Editing a nanobody against a Pseudomonas terpene synthase

The site on this Pseudomonas terpene synthase is a largely helical surface where charged side chains lie among aliphatic and aromatic ones. A binder must cover the oily patches while compensating polar groups for the water it displaces.

Target sequence: MWSNVSSEILFIASDLLGWFCCQDNLTDEDCTDPESLERQLRGIYNHAFTPNTTSRQPLAVGLADIIRRAGRLMSPLWKQRVGEQYLAYLAPCLVTLMHRAQGTQPGVEGYESLWQNAGGFQVCLEFIYLAQNIQLPSAVYYSPAWQELRSLALNLLKSVNDLLSFRMMENPDEDIYNLVTHLRHTQGYSPEQAALEVSHRIDQWARRFMSAQTLLPGRLAASGYDERAQERAMLCAQALHDQWRGNIAWHLMAPRYQSVRFAG

Starting nanobody (VHH): QVQLQESGGGLVQPGGSLRLSCAASGFTFRINNMRWYRQAPGEEREFVAFITAILGFTNYADSVKGRFTISRDNGKNTLYLQMNSLKPEDTAVYFCVAEIAFEPWSWGQGTQVTVSS

In silico complex, binder last:
Amino acid sequence: MWSNVSSEILFIASDLLGWFCCQDNLTDEDCTDPESLERQLRGIYNHAFTPNTTSRQPLAVGLADIIRRAGRLMSPLWKQRVGEQYLAYLAPCLVTLMHRAQGTQPGVEGYESLWQNAGGFQVCLEFIYLAQNIQLPSAVYYSPAWQELRSLALNLLKSVNDLLSFRMMENPDEDIYNLVTHLRHTQGYSPEQAALEVSHRIDQWARRFMSAQTLLPGRLAASGYDERAQERAMLCAQALHDQWRGNIAWHLMAPRYQSVRFAG
Amino acid sequence: QVQLQESGGGLVQPGGSLRLSCAASGFTFRINNMRWYRQAPGEEREFVAFITAILGFTNYADSVKGRFTISRDNGKNTLYLQMNSLKPEDTAVYFCVAEIAFEPWSWGQGTQVTVSS
Repeated sequence: MWSNVSSEILFIASDLLGWFCCQDNLTDEDCTDPESLERQLRGIYNHAFTPNTTSRQPLAVGLADIIRRAGRLMSPLWKQRVGEQYLAYLAPCLVTLMHRAQGTQPGVEGYESLWQNAGGFQVCLEFIYLAQNIQLPSAVYYSPAWQELRSLALNLLKSVNDLLSFRMMENPDEDIYNLVTHLRHTQGYSPEQAALEVSHRIDQWARRFMSAQTLLPGRLAASGYDERAQERAMLCAQALHDQWRGNIAWHLMAPRYQSVRFAG
Repeated sequence: QVQLQESGGGLVQPGGSLRLSCAASGFTFRINNMRWYRQAPGEEREFVAFITAILGFTNYADSVKGRFTISRDNGKNTLYLQMNSLKPEDTAVYFCVAEIAFEPWSWGQGTQVTVSS
């Protein structure tokens, strides 16, 4: 895995992970003013994705640097897609702040709408194309077939992260976008019952992903895409598969690393 | 239950205009990204337009840029597609799509748009 990726790409990926840790601190700090947070998040977006903007906000400067370095290797279309995914991440950030300021919890309908996008994994997944050095055509990227694979990968990444976070966090019941916590509150499950249900859903989503992955070349061919486009899409689909499968394997090894402390 | 109900389709001459509406219920509309897709007979569903929830940023397929405008009214839980300068190639069933977690995207039943003399 690491032998297939240049050191520049590894540094970009590392910087992105560090950036999200700092971003989470901004949204986790007691900022009780949703309008102020929205202005900050909009400023970060505008500086990173809109030409001829300036900012001294460290998160804005940091994201703009990451996007500039990755964008030099990719394309303006890729940069636009990353911007779209960053905007999708903002909704759960703002809703979380609103609920903390009011001392409330989202309803079931609000939870299901925001859960997939709450961890920023949708932004991270856009960097798989950088790692593969592949530019998916816009029509392929936005196709229902591709978006299904992407959505399933997000479910897998988010849910596995929720299992880890629930086990490792001091106050796991306070994370409103943790699926284990959600099931405990809405179904009355014990922690063990909720974790088993999440594990069951992970199995179902993984099976659906592999089925959709197998069908992808035929669906692209039926839409008129040639063998080269099919092969490039399959490399990206395998990269999605490797990402969520590697995440699952890492969590299975987590008990061996419990003595390692992580900041934030 | 998520429900998406499109309306406003119909028959129009080339160069004409239509405005599609999509009434949404059963989820928190204002925090969901929304999309329009279309499907011509015998073809796969094709991306048309996208609008983000919070900041309202939009993106369009190249084939419709400058002619179509996606918009939303969070007070009415309604998504719109204003289609101007319509061409015969725009003939399709148009679908409203919501990005909702846990499940594949939620799709409406579609509304037929036919552009012909």

All structures and outcomes here are a computer model's view of the interface, not laboratory measurements. Numbering is sequential along each chain and follows no antibody scheme. Each variant is compared with the parent sequence, meaning the best design so far.

1. Problem: How does F102L, in CDR3, change predicted affinity? Solution: Predicted affinity falls. Binder Phe102 rests against target Glu112, Trp115 and Trp205, whereas the leucine variant cannot be placed reliably. A flat ring probably suits these tryptophans better than a smaller, branched side chain.

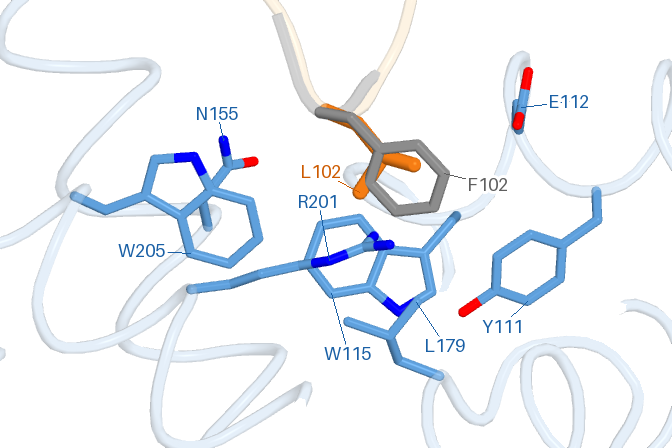
F102L near target Trp115 and Trp205, with the old side chain gray, the new one orange and target residues blue. Dashes in these pictures mark polar contacts in a single prediction; some don't hold up in repeat predictions, and the text doesn't count them.

2. Problem: Does R30N, in CDR1, weaken or strengthen predicted binding? Solution: It weakens it. Binder Arg30 has no consistent target partner, yet with asparagine the modelled complex becomes uncertain. The contacts do not explain this loss.

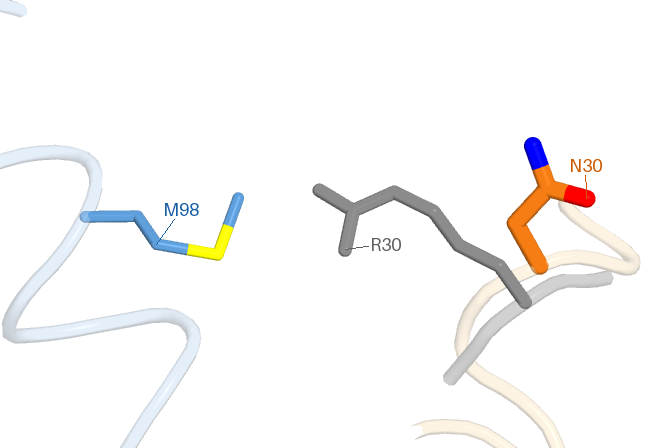
R30N, shown with target Met98.

3. Problem: Should I prioritize F57Y, in CDR2? Solution: No, predicted binding falls. Binder Phe57 lies against target Tyr45 and Leu87, and the variant has no dependable placement. The added hydroxyl may be hard to accommodate in this largely nonpolar patch.

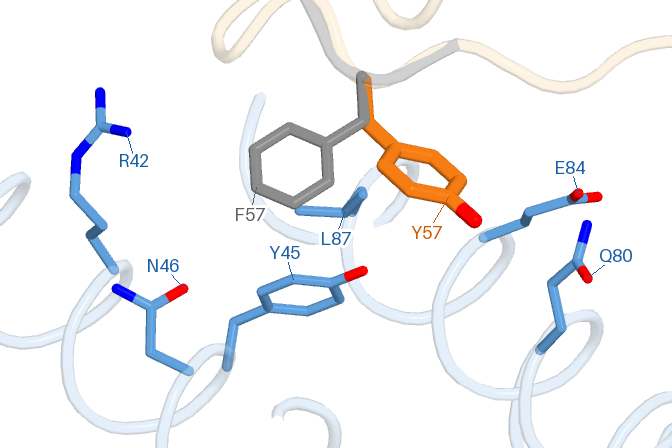
F57Y laid onto the parent's pose, near target Tyr45 and Leu87.

4. Problem: What does I31L, in CDR1, do to predicted affinity? Solution: It rises, and this variant becomes the parent sequence. Isoleucine touches target Gly110 and Leu114, while leucine keeps only Leu114. The gain may come from shape, since leucine branches farther from the backbone.

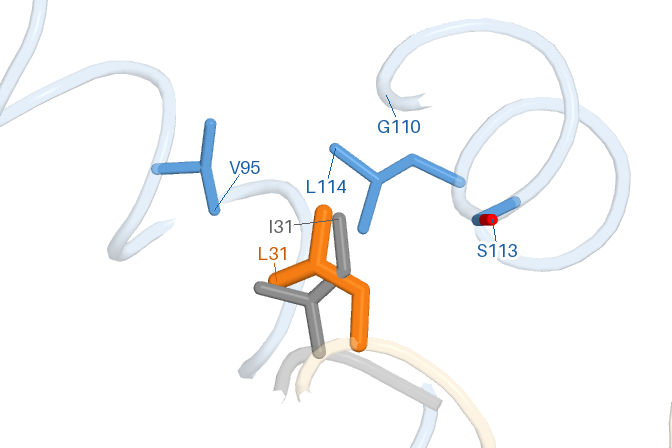
I31L beside target Gly110 and Leu114.

5. Problem: Does N59L, in CDR2, weaken or strengthen modelled binding? Solution: It weakens it. In the parent sequence, binder Asn59 hydrogen-bonds to target Tyr142. Leucine's side chain cannot do this and only grazes target Tyr45, Gln80, Glu84 and Leu87. A new salt bridge from binder Glu103 to target Arg208 apparently fails to compensate.

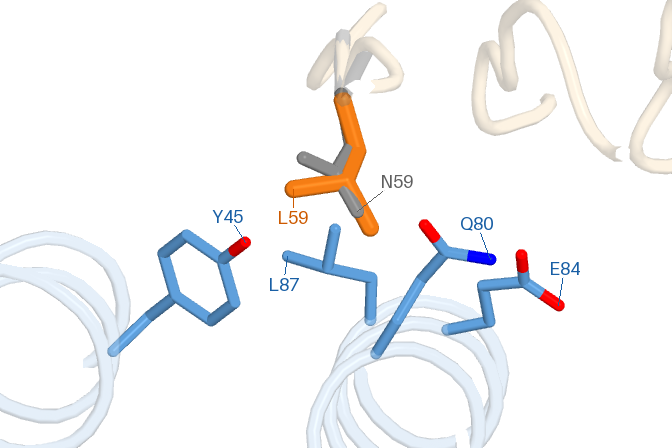
N59L near target Gln80 and Glu84, with the old binder laid onto the new pose.

6. Problem: Is N32D, in CDR1, worth prioritizing? Solution: No, predicted binding falls sharply. Binder Asn32 sits against target Ser113 and hydrogen-bonds to it, but aspartate leaves the docking unresolved. The two are similar in size, which points to the added charge or the lost hydrogen-bond donor.

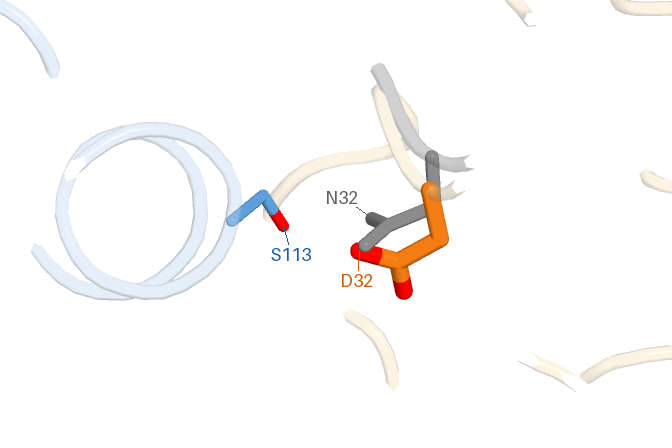
N32D laid onto the parent's pose, beside target Ser113.

7. Problem: How does predicted affinity respond to R35Y, in CDR1? Solution: It holds about steady, and the parent sequence stays. Binder Arg35 only brushes target Tyr142 and Gln147 here, so there may be little to lose. Tyrosine finds no lasting partner, while binder Asn59 gains contact with target Glu84.

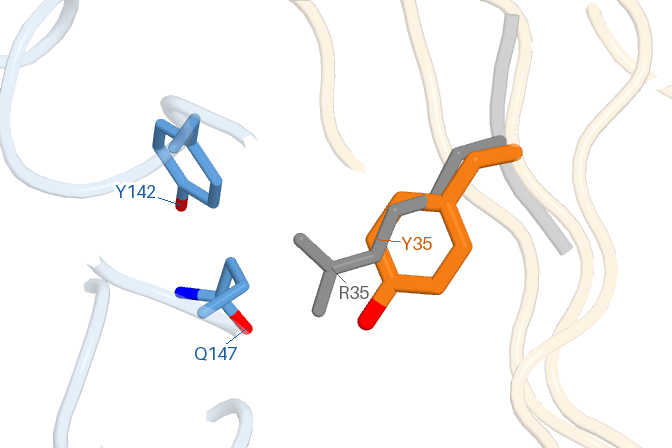
R35Y near target Tyr142 and Gln147.

8. Problem: Does W105F, in CDR3, weaken or strengthen predicted binding? Solution: It strengthens it, and the edit is carried forward. Both rings lean on target Gln147, and the variant adds a salt bridge between binder Glu103 and target Arg208. The smaller ring may let the loop settle more comfortably.

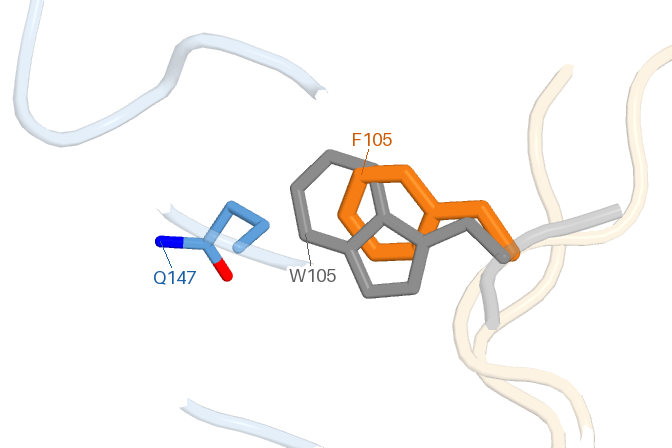
W105F beside target Gln147.

9. Problem: Should I prioritize L55Y, in CDR2? Solution: Yes, predicted binding rises, and the edit joins the parent sequence. Leucine merely skims target Glu38, Arg42, Leu87 and Leu90. Tyrosine presses against the first three and hydrogen-bonds to Glu38. Its longer reach and polar tip seem well matched to this partly charged, partly oily surface.

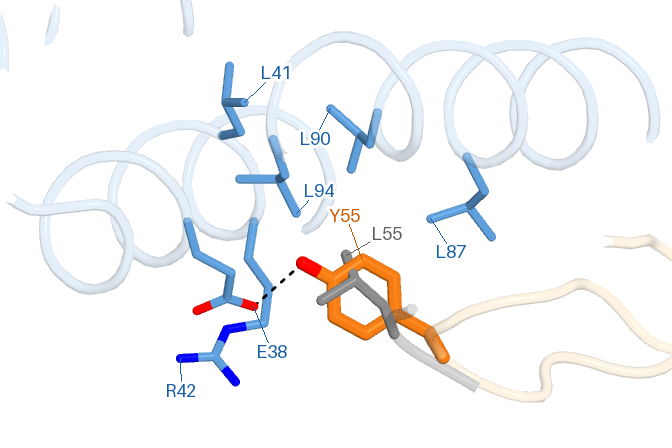
L55Y among target Glu38, Arg42 and Leu87.

10. Problem: How does L31I, in CDR1, change predicted affinity? Solution: It falls steeply. The restored isoleucine touches target Val95 as well as Leu114. However, binder Ala101 loses its backbone-to-backbone hydrogen bond with target Glu112, while gaining contact with target Gln116. Branching at this position may therefore affect how CDR3 sits.

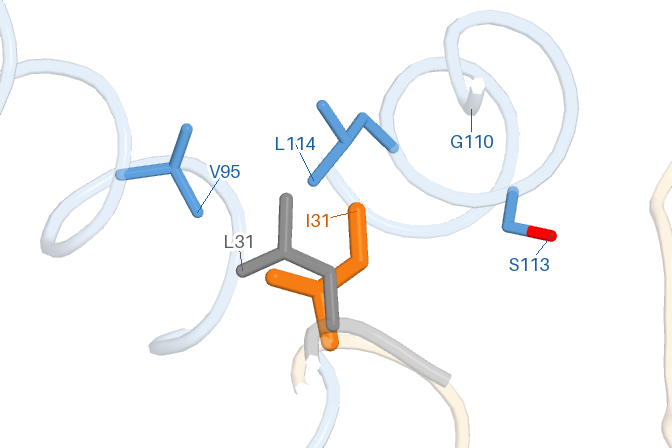
L31I beside target Val95 and Leu114.

11. Problem: Does R35T, in CDR1, weaken or strengthen computed binding? Solution: It weakens it. Binder Arg35 now hydrogen-bonds to target Gln147, while the shorter threonine makes no stable contact. Hydrogen bonds also vanish from binder Tyr55 to target Glu38, and from binder Asn59 to target Gln80 and Glu84. New packing by binder Tyr37, Phe50 and Thr52 seems insufficient to offset them.

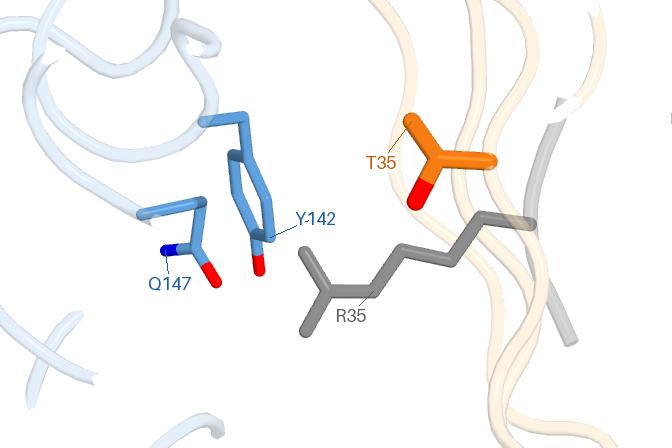
R35T near target Tyr142 and Gln147.

12. Problem: Does N33F, in CDR1, deserve priority? Solution: No, expected binding drops heavily. Binder Asn33 makes only glancing contact with target Ala88, and the phenylalanine variant yields no trustworthy arrangement. The position may lack room for a ring despite its light contact.

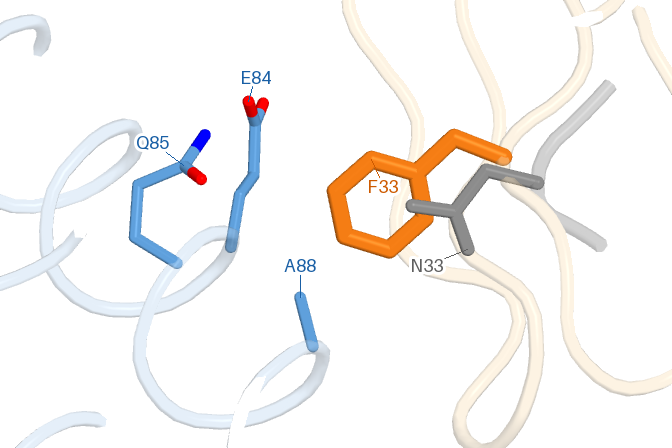
N33F near target Glu84, Gln85 and Ala88.

13. Problem: What does Y55A, in CDR2, do to predicted affinity? Solution: It falls sharply. Alanine gives up tyrosine's packing and its hydrogen bond to target Glu38, offering only a backbone hydrogen bond to target Arg42. Binder Phe102 also loses target Tyr111, although binder Leu31 gains target Gly110. A methyl group is probably too short to cover this patch.

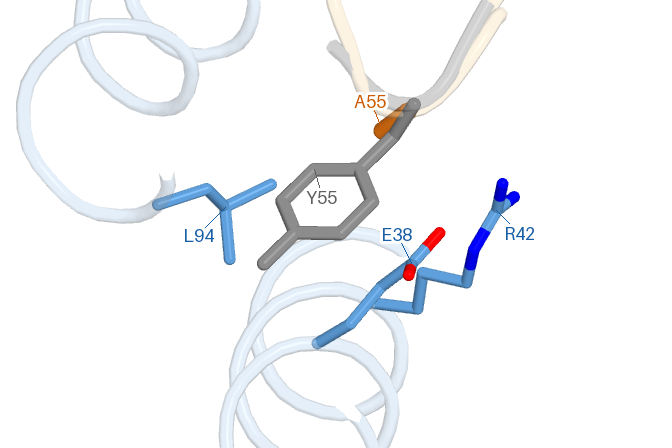
Y55A near target Glu38 and Arg42, with the old binder laid onto the new pose.

14. Problem: Does F105R, in CDR3, weaken or strengthen predicted binding? Solution: It weakens it greatly. Arginine still lies against target Gln147, but binder Glu103 loses its salt bridge to target Arg208, and binder Pro104 leaves target Ser151. A flexible, charged side chain may support the loop less well than a compact ring.

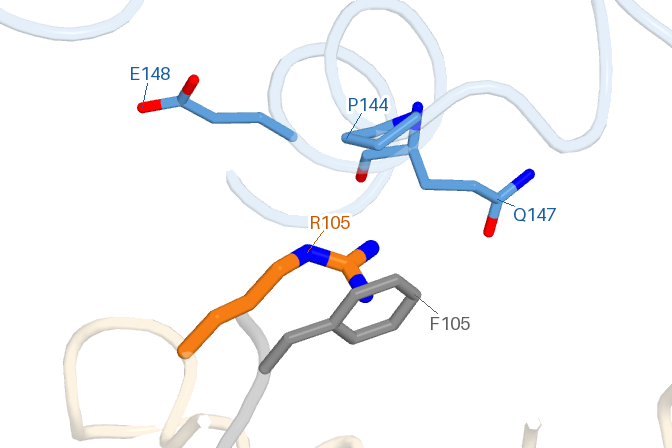
F105R near target Pro144, Gln147 and Glu148.

15. Problem: Should I prioritize R35H, in CDR1? Solution: No, predicted binding falls by a wide margin. Arginine hydrogen-bonds to target Gln147, whereas the histidine variant cannot be positioned with confidence. Shorter reach may matter now that this bond has formed; it was absent from the parent that tolerated tyrosine.

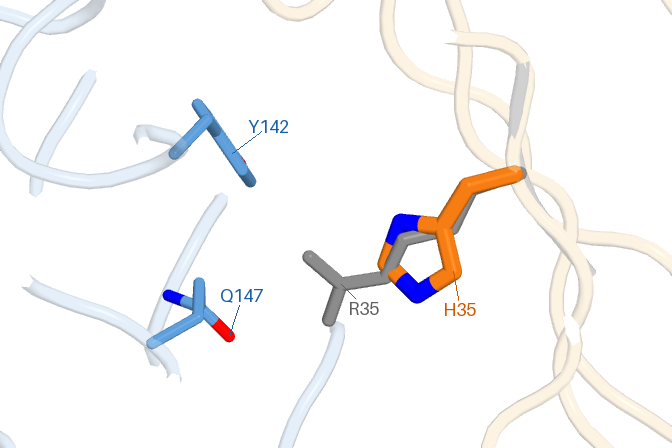
R35H laid onto the parent's pose, near target Tyr142 and Gln147.

16. Problem: How does predicted affinity respond to Y55G, in CDR2? Solution: It drops steeply. Glycine keeps none of tyrosine's contacts with target Glu38, Arg42 and Leu87. Binder Asn59 also loses its hydrogen bonds to target Gln80 and Glu84, and binder Phe102 parts from target Tyr111. This suggests that the tyrosine steadies the wider interface.

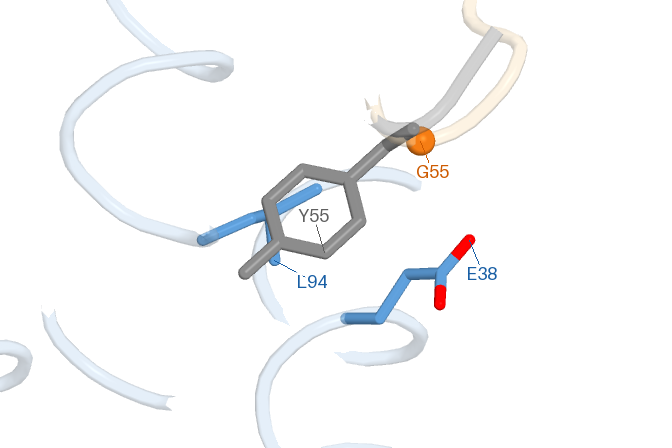
Y55G near target Glu38 and Leu94, with the old binder laid onto the new pose.

17. Problem: Does P104V, in CDR3, weaken or strengthen modelled binding? Solution: It strengthens it, and the edit is kept. Valine retains proline's contacts with target Glu148 and Ser151 and adds Leu152. Binder Leu31 gains target Val95, and binder Ile54 gains target Leu94. A salt bridge forms from binder Glu99 to target Arg150, while that from binder Glu103 to target Arg208 disappears. Removing proline's backbone constraint may allow closer hydrophobic packing.

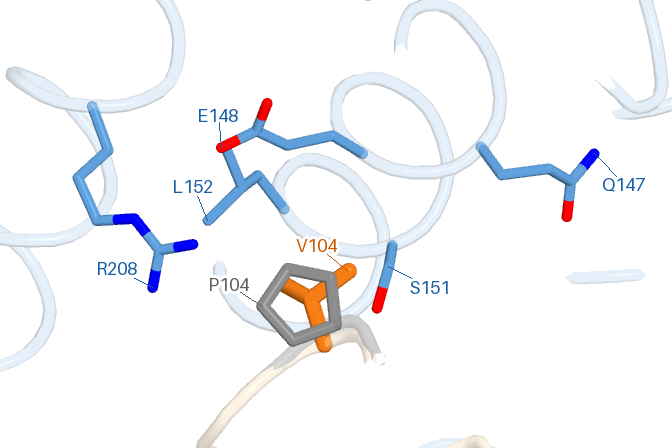
P104V beside target Glu148, Ser151 and Leu152.

The best design overall carries I31L/L55Y/P104V/W105F. Its interface is modelled with confidence, and its predicted binding is far better than that of the starting nanobody.

Final sequence: QVQLQESGGGLVQPGGSLRLSCAASGFTFRLNNMRWYRQAPGEEREFVAFITAIYGFTNYADSVKGRFTISRDNGKNTLYLQMNSLKPEDTAVYFCVAEIAFEVFSWGQGTQVTVSS

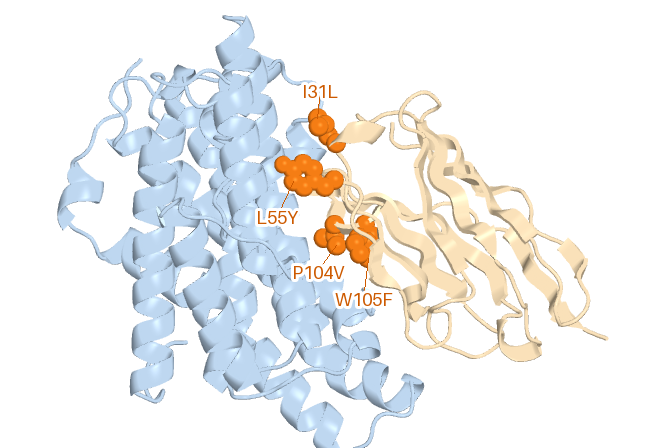
The whole final complex, with the target pale blue, the binder pale orange and side chains that differ from the start as orange spheres.

What does this target want from a binder? In CDR3, the predictions favor aromatic Phe102 against target Trp115 and Trp205, aliphatic Val104 reaching target Leu152, and phenylalanine over tryptophan or arginine at 105. The salt bridge from binder Glu103 appears dispensable, since it comes and goes in both better and worse variants.

In CDR2, they favor Tyr55, whose ring covers target Arg42 and Leu87 while its hydroxyl meets target Glu38. They also prefer an unsubstituted ring at binder position 57 and a hydrogen-bonding amide at 59. In CDR1, they favor Leu31 against target Leu114, neutral Asn32 bonded to target Ser113, and long, polar Arg35 reaching target Gln147.

On the binder, the predictions argue against shrinking residue 55, placing aspartate at 32 or phenylalanine at 33, and shortening Arg35 once it is engaged. Even conservative swaps such as L31I and F57Y, or an edit at the seemingly idle binder Arg30, can cost predicted affinity.